The target is a NUDIX domain-containing protein from Streptomyces.

Target sequence: MKERVRAVLITPAHTMLIIRRTVPGRDVYHVLVGGGIEDGDPTPEAALHREIHEEIAGKAHIVRLLGTLADTEREEIQHVYLAEVRTWAFDDRTGSEFTRVDRGTYELVETPLTTPEALAALNLQPPSVLPLIQEVMSEWA

Starting minibinder: SKVFSLKDNPDQMVAFKALLQKLMQKARERRAEAERRTGGTRQGQIDIRFFAREEQIVRQIYDAVDAGDDAAFQAAMALHRQETARWRALQ

The predicted pose of the binder on its target:
Amino acid sequence: MKERVRAVLITPAHTMLIIRRTVPGRDVYHVLVGGGIEDGDPTPEAALHREIHEEIAGKAHIVRLLGTLADTEREEIQHVYLAEVRTWAFDDRTGSEFTRVDRGTYELVETPLTTPEALAALNLQPPSVLPLIQEVMSEWA
Amino acid sequence: SKVFSLKDNPDQMVAFKALLQKLMQKARERRAEAERRTGGTRQGQIDIRFFAREEQIVRQIYDAVDAGDDAAFQAAMALHRQETARWRALQ
Repeated sequence: MKERVRAVLITPAHTMLIIRRTVPGRDVYHVLVGGGIEDGDPTPEAALHREIHEEIAGKAHIVRLLGTLADTEREEIQHVYLAEVRTWAFDDRTGSEFTRVDRGTYELVETPLTTPEALAALNLQPPSVLPLIQEVMSEWA
Repeated sequence: SKVFSLKDNPDQMVAFKALLQKLMQKARERRAEAERRTGGTRQGQIDIRFFAREEQIVRQIYDAVDAGDDAAFQAAMALHRQETARWRALQ
């Protein structure tokens, strides 16, 4: 059984940080920051801190677990957390000028969380994360 | 704010139960395969013991999901992670 950790990363401006994927032959989609729990990770939270550091050079405060999602076909479980990001970096020092397209792009974007329709338009993958993010949005109303 | 609970999400509970039944069956199959192919070896006995233990732990996860017991679910998940890491260290 594969375990993954994901973060709904919220900035001080109440925006969300996500990863935009542009892959040839596929519609643009977005994913939450995160990845697989590794044997060296003592907890799921430690894995999430490592992934935030690796993917966006970020530091965050993990607020709570939003939910755990199953993928029966892939035999995977995903733990989705709410996290408040303190610092991050948008730019890749060595490749920022030349990293538009290779085998697909991997780009950090900051998006407002305004309406369920705007959230749905992001084409977040997997779609099962949407209800968890909508719960966060409802707490801000 | 409301904590997302498995007992409040019947579609996720169904998905979890299906996954866990599949994993229990896989642990049984892997144990049986190890018994047939490598049961006479030290590594084969390590694997048999782990796959039998894995089935028991996945059953605990299943029971926690069925009961809607989030604390039991997290504890059993952590146990599975720990036992898997221990087994991999012996490969």

All structures and changes in binding described here are computed, and none has been measured.

The first variant, L6Y, replaces a leucine in the binder's N-terminal loop that grazes target Thr68. It yields a tighter predicted binder and becomes the template, the best design so far, on which further mutations are made. Tyr6 has no steady contact with the target, so the contacts do not explain the gain.

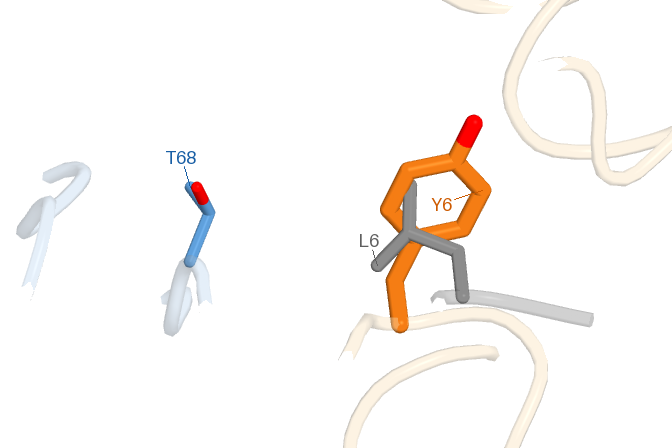
L6Y near target Thr68, with the old side chain in gray, the new one in orange and the target in blue. Dashes in these pictures mark polar contacts in a single prediction; the discussion ignores those that don't recur across predictions.

Q74Y changes a helix 3 glutamine that only brushes target Leu65. Predicted binding is improved, and the mutation joins the template. Tyr74 lies against the target's strand residues Leu65 and Thr68 and hydrogen bonds to Thr68. Its ring probably covers surface that glutamine leaves open, while still offering a polar partner.

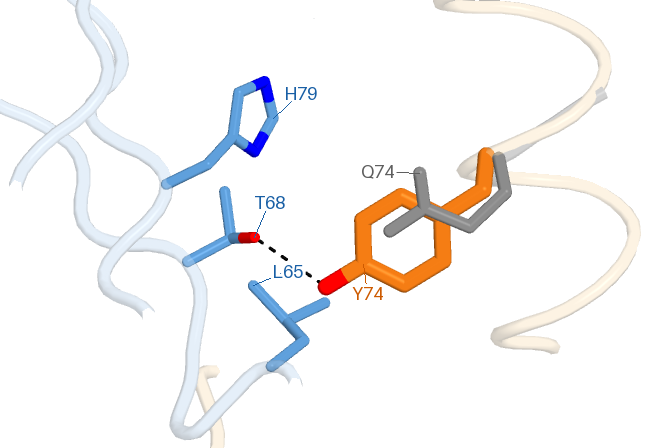
Q74Y with target Leu65, Thr68 and His79.

Q12E alters a helix 1 glutamine that rests on target Leu69 and hydrogen bonds to the backbone of Ala70. The computed strength of binding shrinks. Glu12 keeps the Leu69 contact but loses the bond, probably because a carboxylate cannot donate a hydrogen to a backbone carbonyl as an amide can.

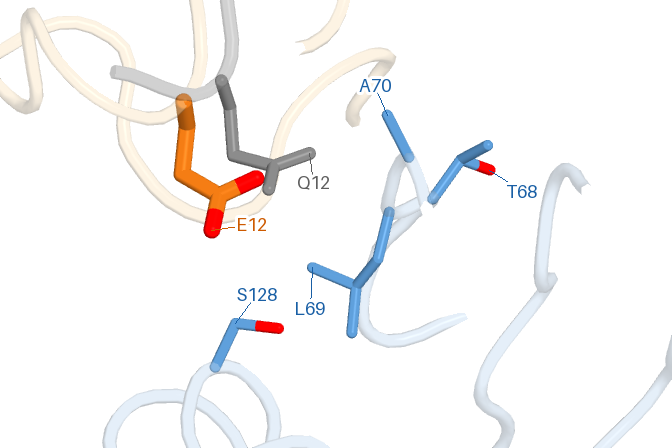
Q12E with target Thr68, Leu69, Ala70 and Ser128.

L23W enlarges a helix 1 leucine that touches target Met1. Once it is in the sequence, expected affinity is about unchanged, and the template keeps leucine. Trp23 also meets Met1, and gains elsewhere may be offset by the loss of helix 1 contacts with target Thr72.

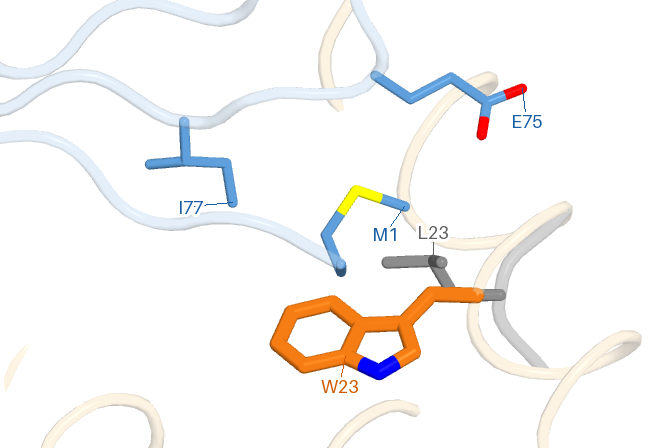
L23W with target Met1, Glu75 and Ile77.

F16V shrinks a helix 1 residue that covers target Thr68, Leu69, Ala70 and Ile77. The modelled complex is about as tight as before, and the template stands. Val16 only skims target Ala70 and Thr72, and the binder shifts, losing its Gln12 contacts. New hydrogen bonds from binder Lys2 and Phe4 to the target's strand backbone may compensate.

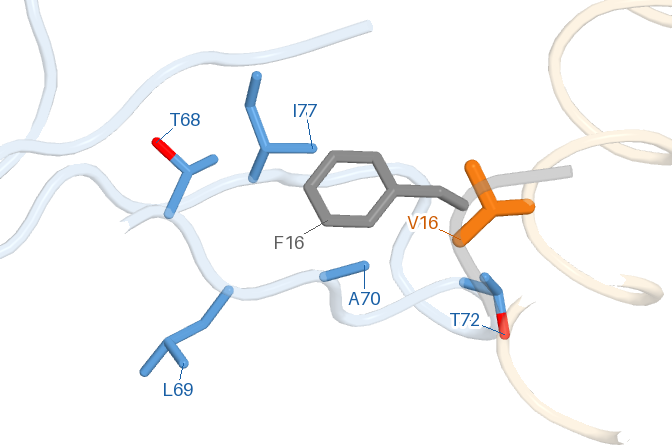
F16V with target Thr68, Leu69, Ala70, Thr72 and Ile77.

L23Y returns to the binder leucine beside target Met1. It yields a binder predicted to match the template and is not carried forward. Tyr23 keeps that contact and hydrogen bonds to the backbones of target Lys2 and Glu75. As with tryptophan, helix 1 loses contacts with target Thr72, which may cancel the benefit.

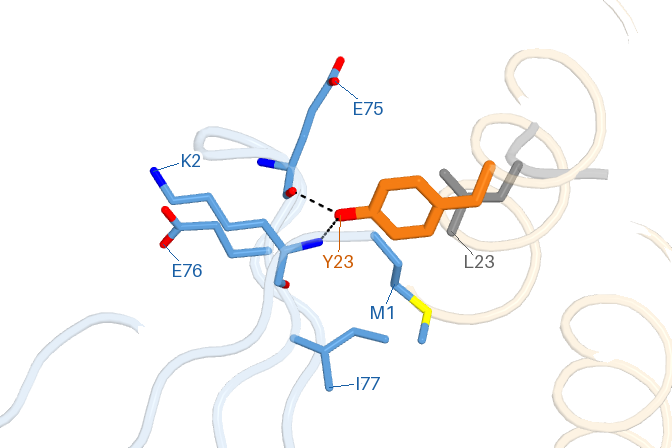
L23Y with target Met1, Lys2, Glu75, Glu76 and Ile77.

K2L replaces a binder loop lysine in glancing contact with target Glu135. Predicted binding is essentially unchanged, so lysine stays. Leu2 merely grazes target Leu66 and Gly67, which suggests that neither side chain contributes much.

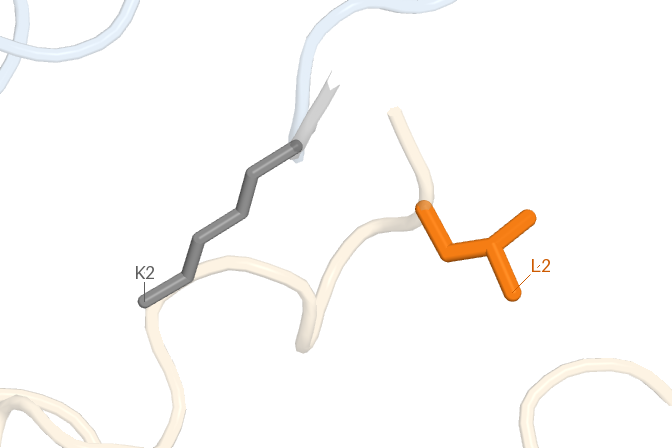
K2L, with the old binder laid onto the new pose and no target residue near enough to draw.

M77Y+R81Y changes helix 3, where Met77 sits against target Met1, Glu3 and Ile77, and Arg81 touches target Pro44 and forms a salt bridge with Glu3. The computed strength of binding shrinks sharply. Tyr77 meets target Met1, Ile77 and His79, and Tyr81 hydrogen bonds to target Glu3 and His79. However, the salt bridge is gone, as are the hydrogen bonds from binder Gln12 and Ala15. Lost charge pairing or added bulk could be responsible, and neither mutation can be blamed alone.

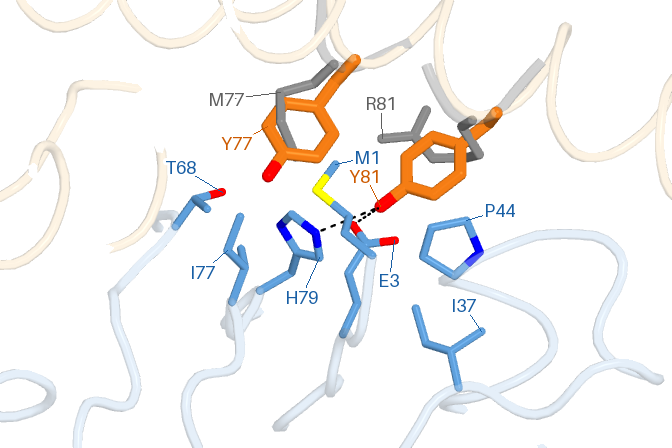
M77Y+R81Y, with the old binder laid onto the new pose, among target residues including Met1, Glu3, Pro44, Ile77 and His79.

Y6F+K22R alters the loop tyrosine that brushes target Thr68 and a helix 1 lysine that forms a salt bridge with target Glu75. With both in the sequence, expected affinity is about the same, and neither is kept. Phe6 makes no lasting contact, while Arg22 preserves the bridge and adds a hydrogen bond to the backbone of target Thr72. Both mutations are conservative, which may explain the tolerance.

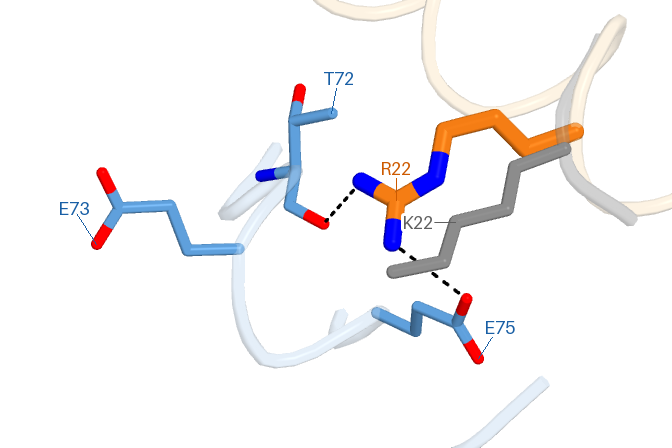
K22R with target Thr72, Glu73 and Glu75.

R88F replaces a helix 3 arginine that lies against Asp39, in a target loop, and forms a salt bridge with it. When it is introduced, the modelled complex is weaker. Phe88 still touches Asp39, but its nonpolar ring offers neither a charge nor a hydrogen bond, probably making it a poor neighbor for a carboxylate.

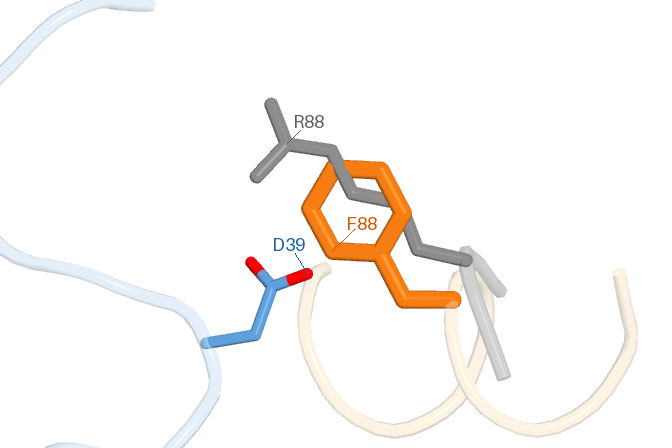
R88F with target Asp39.

F4W+Y6L changes the binder loop, where Phe4 touches target Leu69 and Leu132 and Tyr6 skims target Thr68. The pair yields a tighter predicted binder and becomes the template. Trp4 lies along target Leu66, Gly67 and Thr68, while the restored Leu6 has no steady contact. A broad indole plausibly suits the strand surface left exposed by glycine, although no variant tests F4W alone.

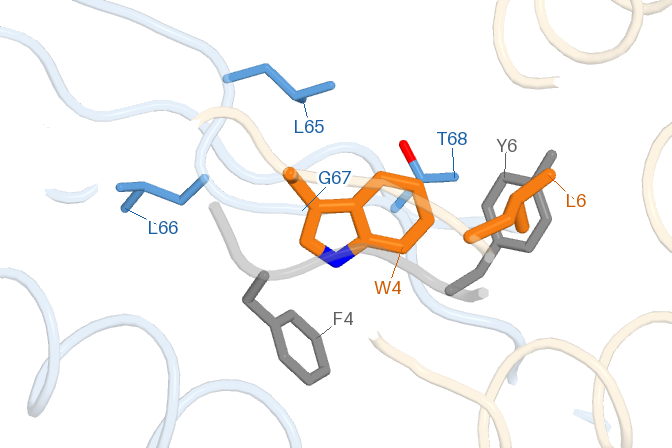
F4W+Y6L, with the old binder laid onto the new pose, beside target Leu65, Leu66, Gly67 and Thr68.

F16L removes the helix 1 ring that spans target Thr68, Leu69, Ala70 and Ile77. Predicted binding is about unchanged, and phenylalanine remains in the template. Leu16 still reaches target Ala70 and Ile77. Together with the valine result, this suggests that the full ring is dispensable.

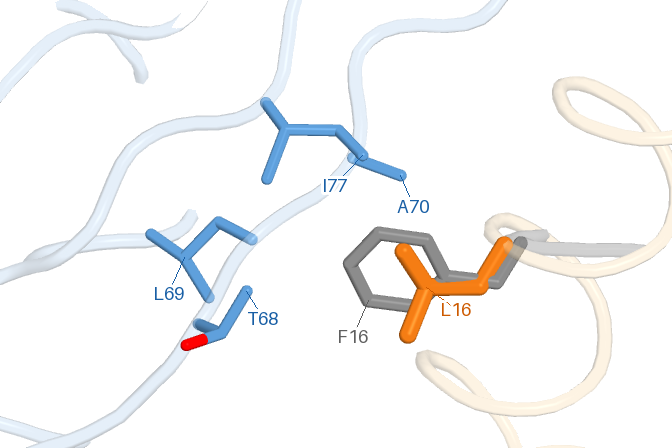
F16L with target Thr68, Leu69, Ala70 and Ile77.

L19N+R88T replaces a helix 1 leucine resting on target Glu75 and the arginine paired with target Asp39. The computed strength of binding falls steeply. Asn19 hydrogen bonds to the backbone of target Thr72, Thr88 hardly reaches Asp39, and the binder shifts, with Trp4 leaving target Leu66 and Gly67. Lost packing and the lost salt bridge may both matter, but their shares cannot be separated.

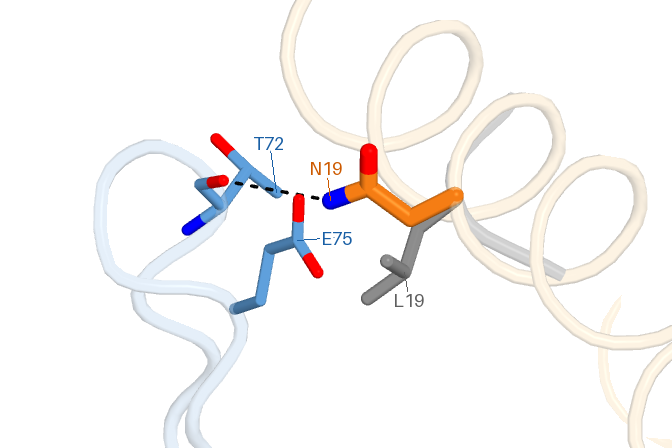
L19N, with the old binder laid onto the new pose, beside target Thr72 and Glu75.

S1D changes the binder's first residue, which touches target Arg64. Once it is in place, expected affinity is much the same, and serine stays. Asp1 sits near the like charge of target Glu139, but a flexible chain end can probably accommodate the repulsion.

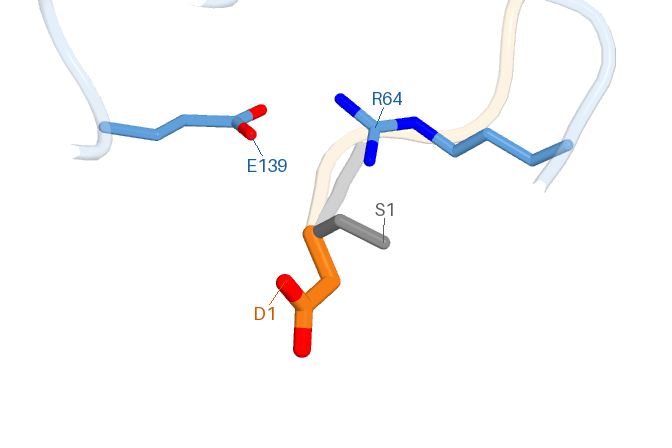
S1D with target Arg64 and Glu139.

Q12F replaces the helix 1 glutamine that contacts target Leu69 and bonds to the Ala70 backbone. The modelled complex is much weaker. Phe12 spreads over target Thr68, Leu69, Ala70 and Ile77, but it cannot make the hydrogen bond, and binder Phe16 loses hold of Thr68 and Leu69. The rings seem to compete for one patch, which may add to the cost of the missing bond.

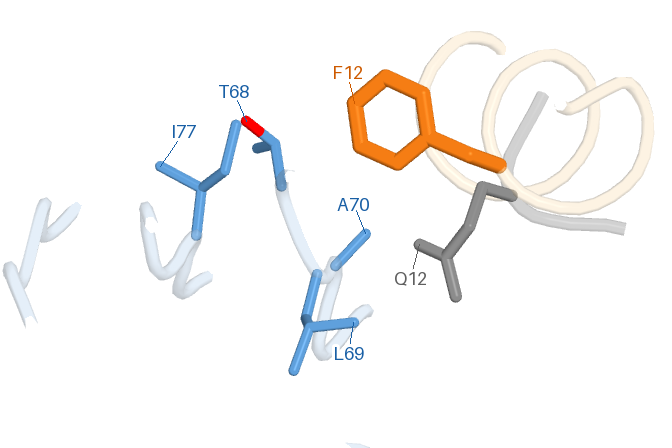
Q12F with target Thr68, Leu69, Ala70 and Ile77.

R88Y again replaces the arginine that forms a salt bridge with target Asp39. It yields a binder predicted to be equivalent to the template, which keeps arginine. Tyr88 touches Asp39 without a bridge, so the charge appears not to be essential. Its hydroxyl may suit the carboxylate better than a bare phenyl ring, though no hydrogen bond is seen and R88F is tested on an earlier template.

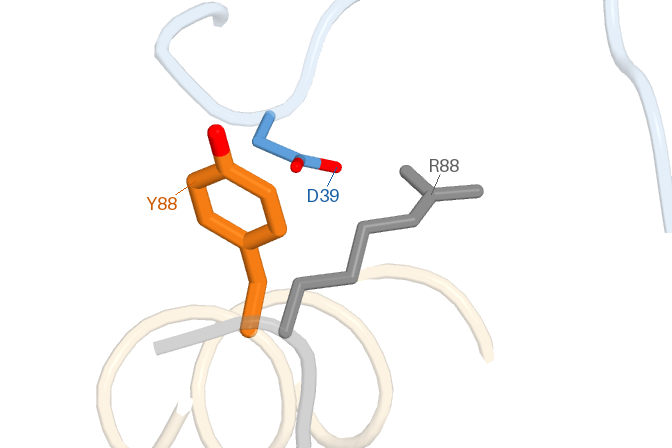
R88Y with target Asp39.

H80L swaps out a helix 3 histidine that leans on target Met1. Predicted binding is effectively unchanged, and the mutation is not kept. Leu80 makes the same contact, so the position probably needs simple packing more than any chemistry particular to histidine.

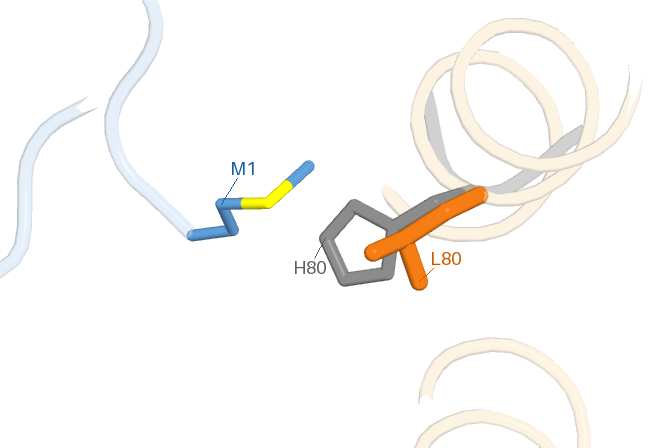
H80L with target Met1.

The best design overall is the template set by F4W+Y6L. Since position 6 is back to leucine, it differs from the start by F4W+Q74Y, and it is predicted to bind far better.

Final sequence: SKVWSLKDNPDQMVAFKALLQKLMQKARERRAEAERRTGGTRQGQIDIRFFAREEQIVRQIYDAVDAGDDAAFYAAMALHRQETARWRALQ

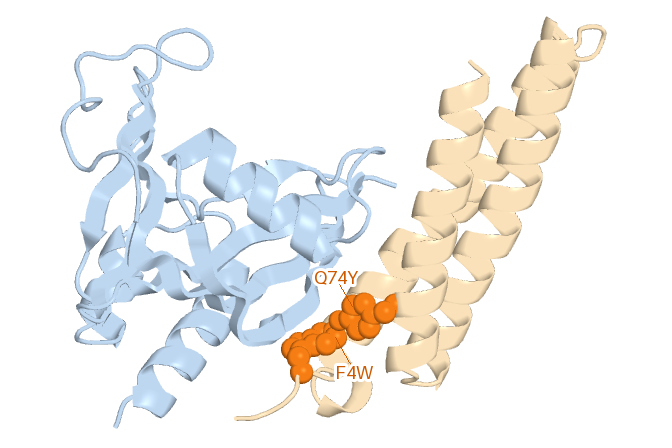
The whole final complex, with the target in pale blue, the binder in pale orange and the side chains that differ from the start as orange spheres.

The predictions favor a binder that covers the target strand from Leu65 to Ala70. Tyrosine at binder position 74, combining packing with a hydrogen bond to target Thr68, has the clearest support. Tryptophan at position 4, over target Gly67, is supported as part of a pair. Position 12 does best with glutamine, which can donate a hydrogen bond to the target's Ala70 backbone. Away from the strand, the favored design keeps nonpolar Leu19 and Met77 and sets Arg81 against target Glu3, though these positions are tested only in paired mutations. Opposite target Asp39, position 88 accepts arginine or tyrosine.

Binder positions 16, 23 and 80 tolerate other side chains that can pack, and positions 1 and 2 tolerate the mutations tried, all without predicted gain. The predictions argue against an acid or a bulky ring at 12, phenylalanine at 88, tyrosines at 77 and 81 together, and short polar residues at 19 and 88 together. New contacts are expected to help little when they displace existing ones.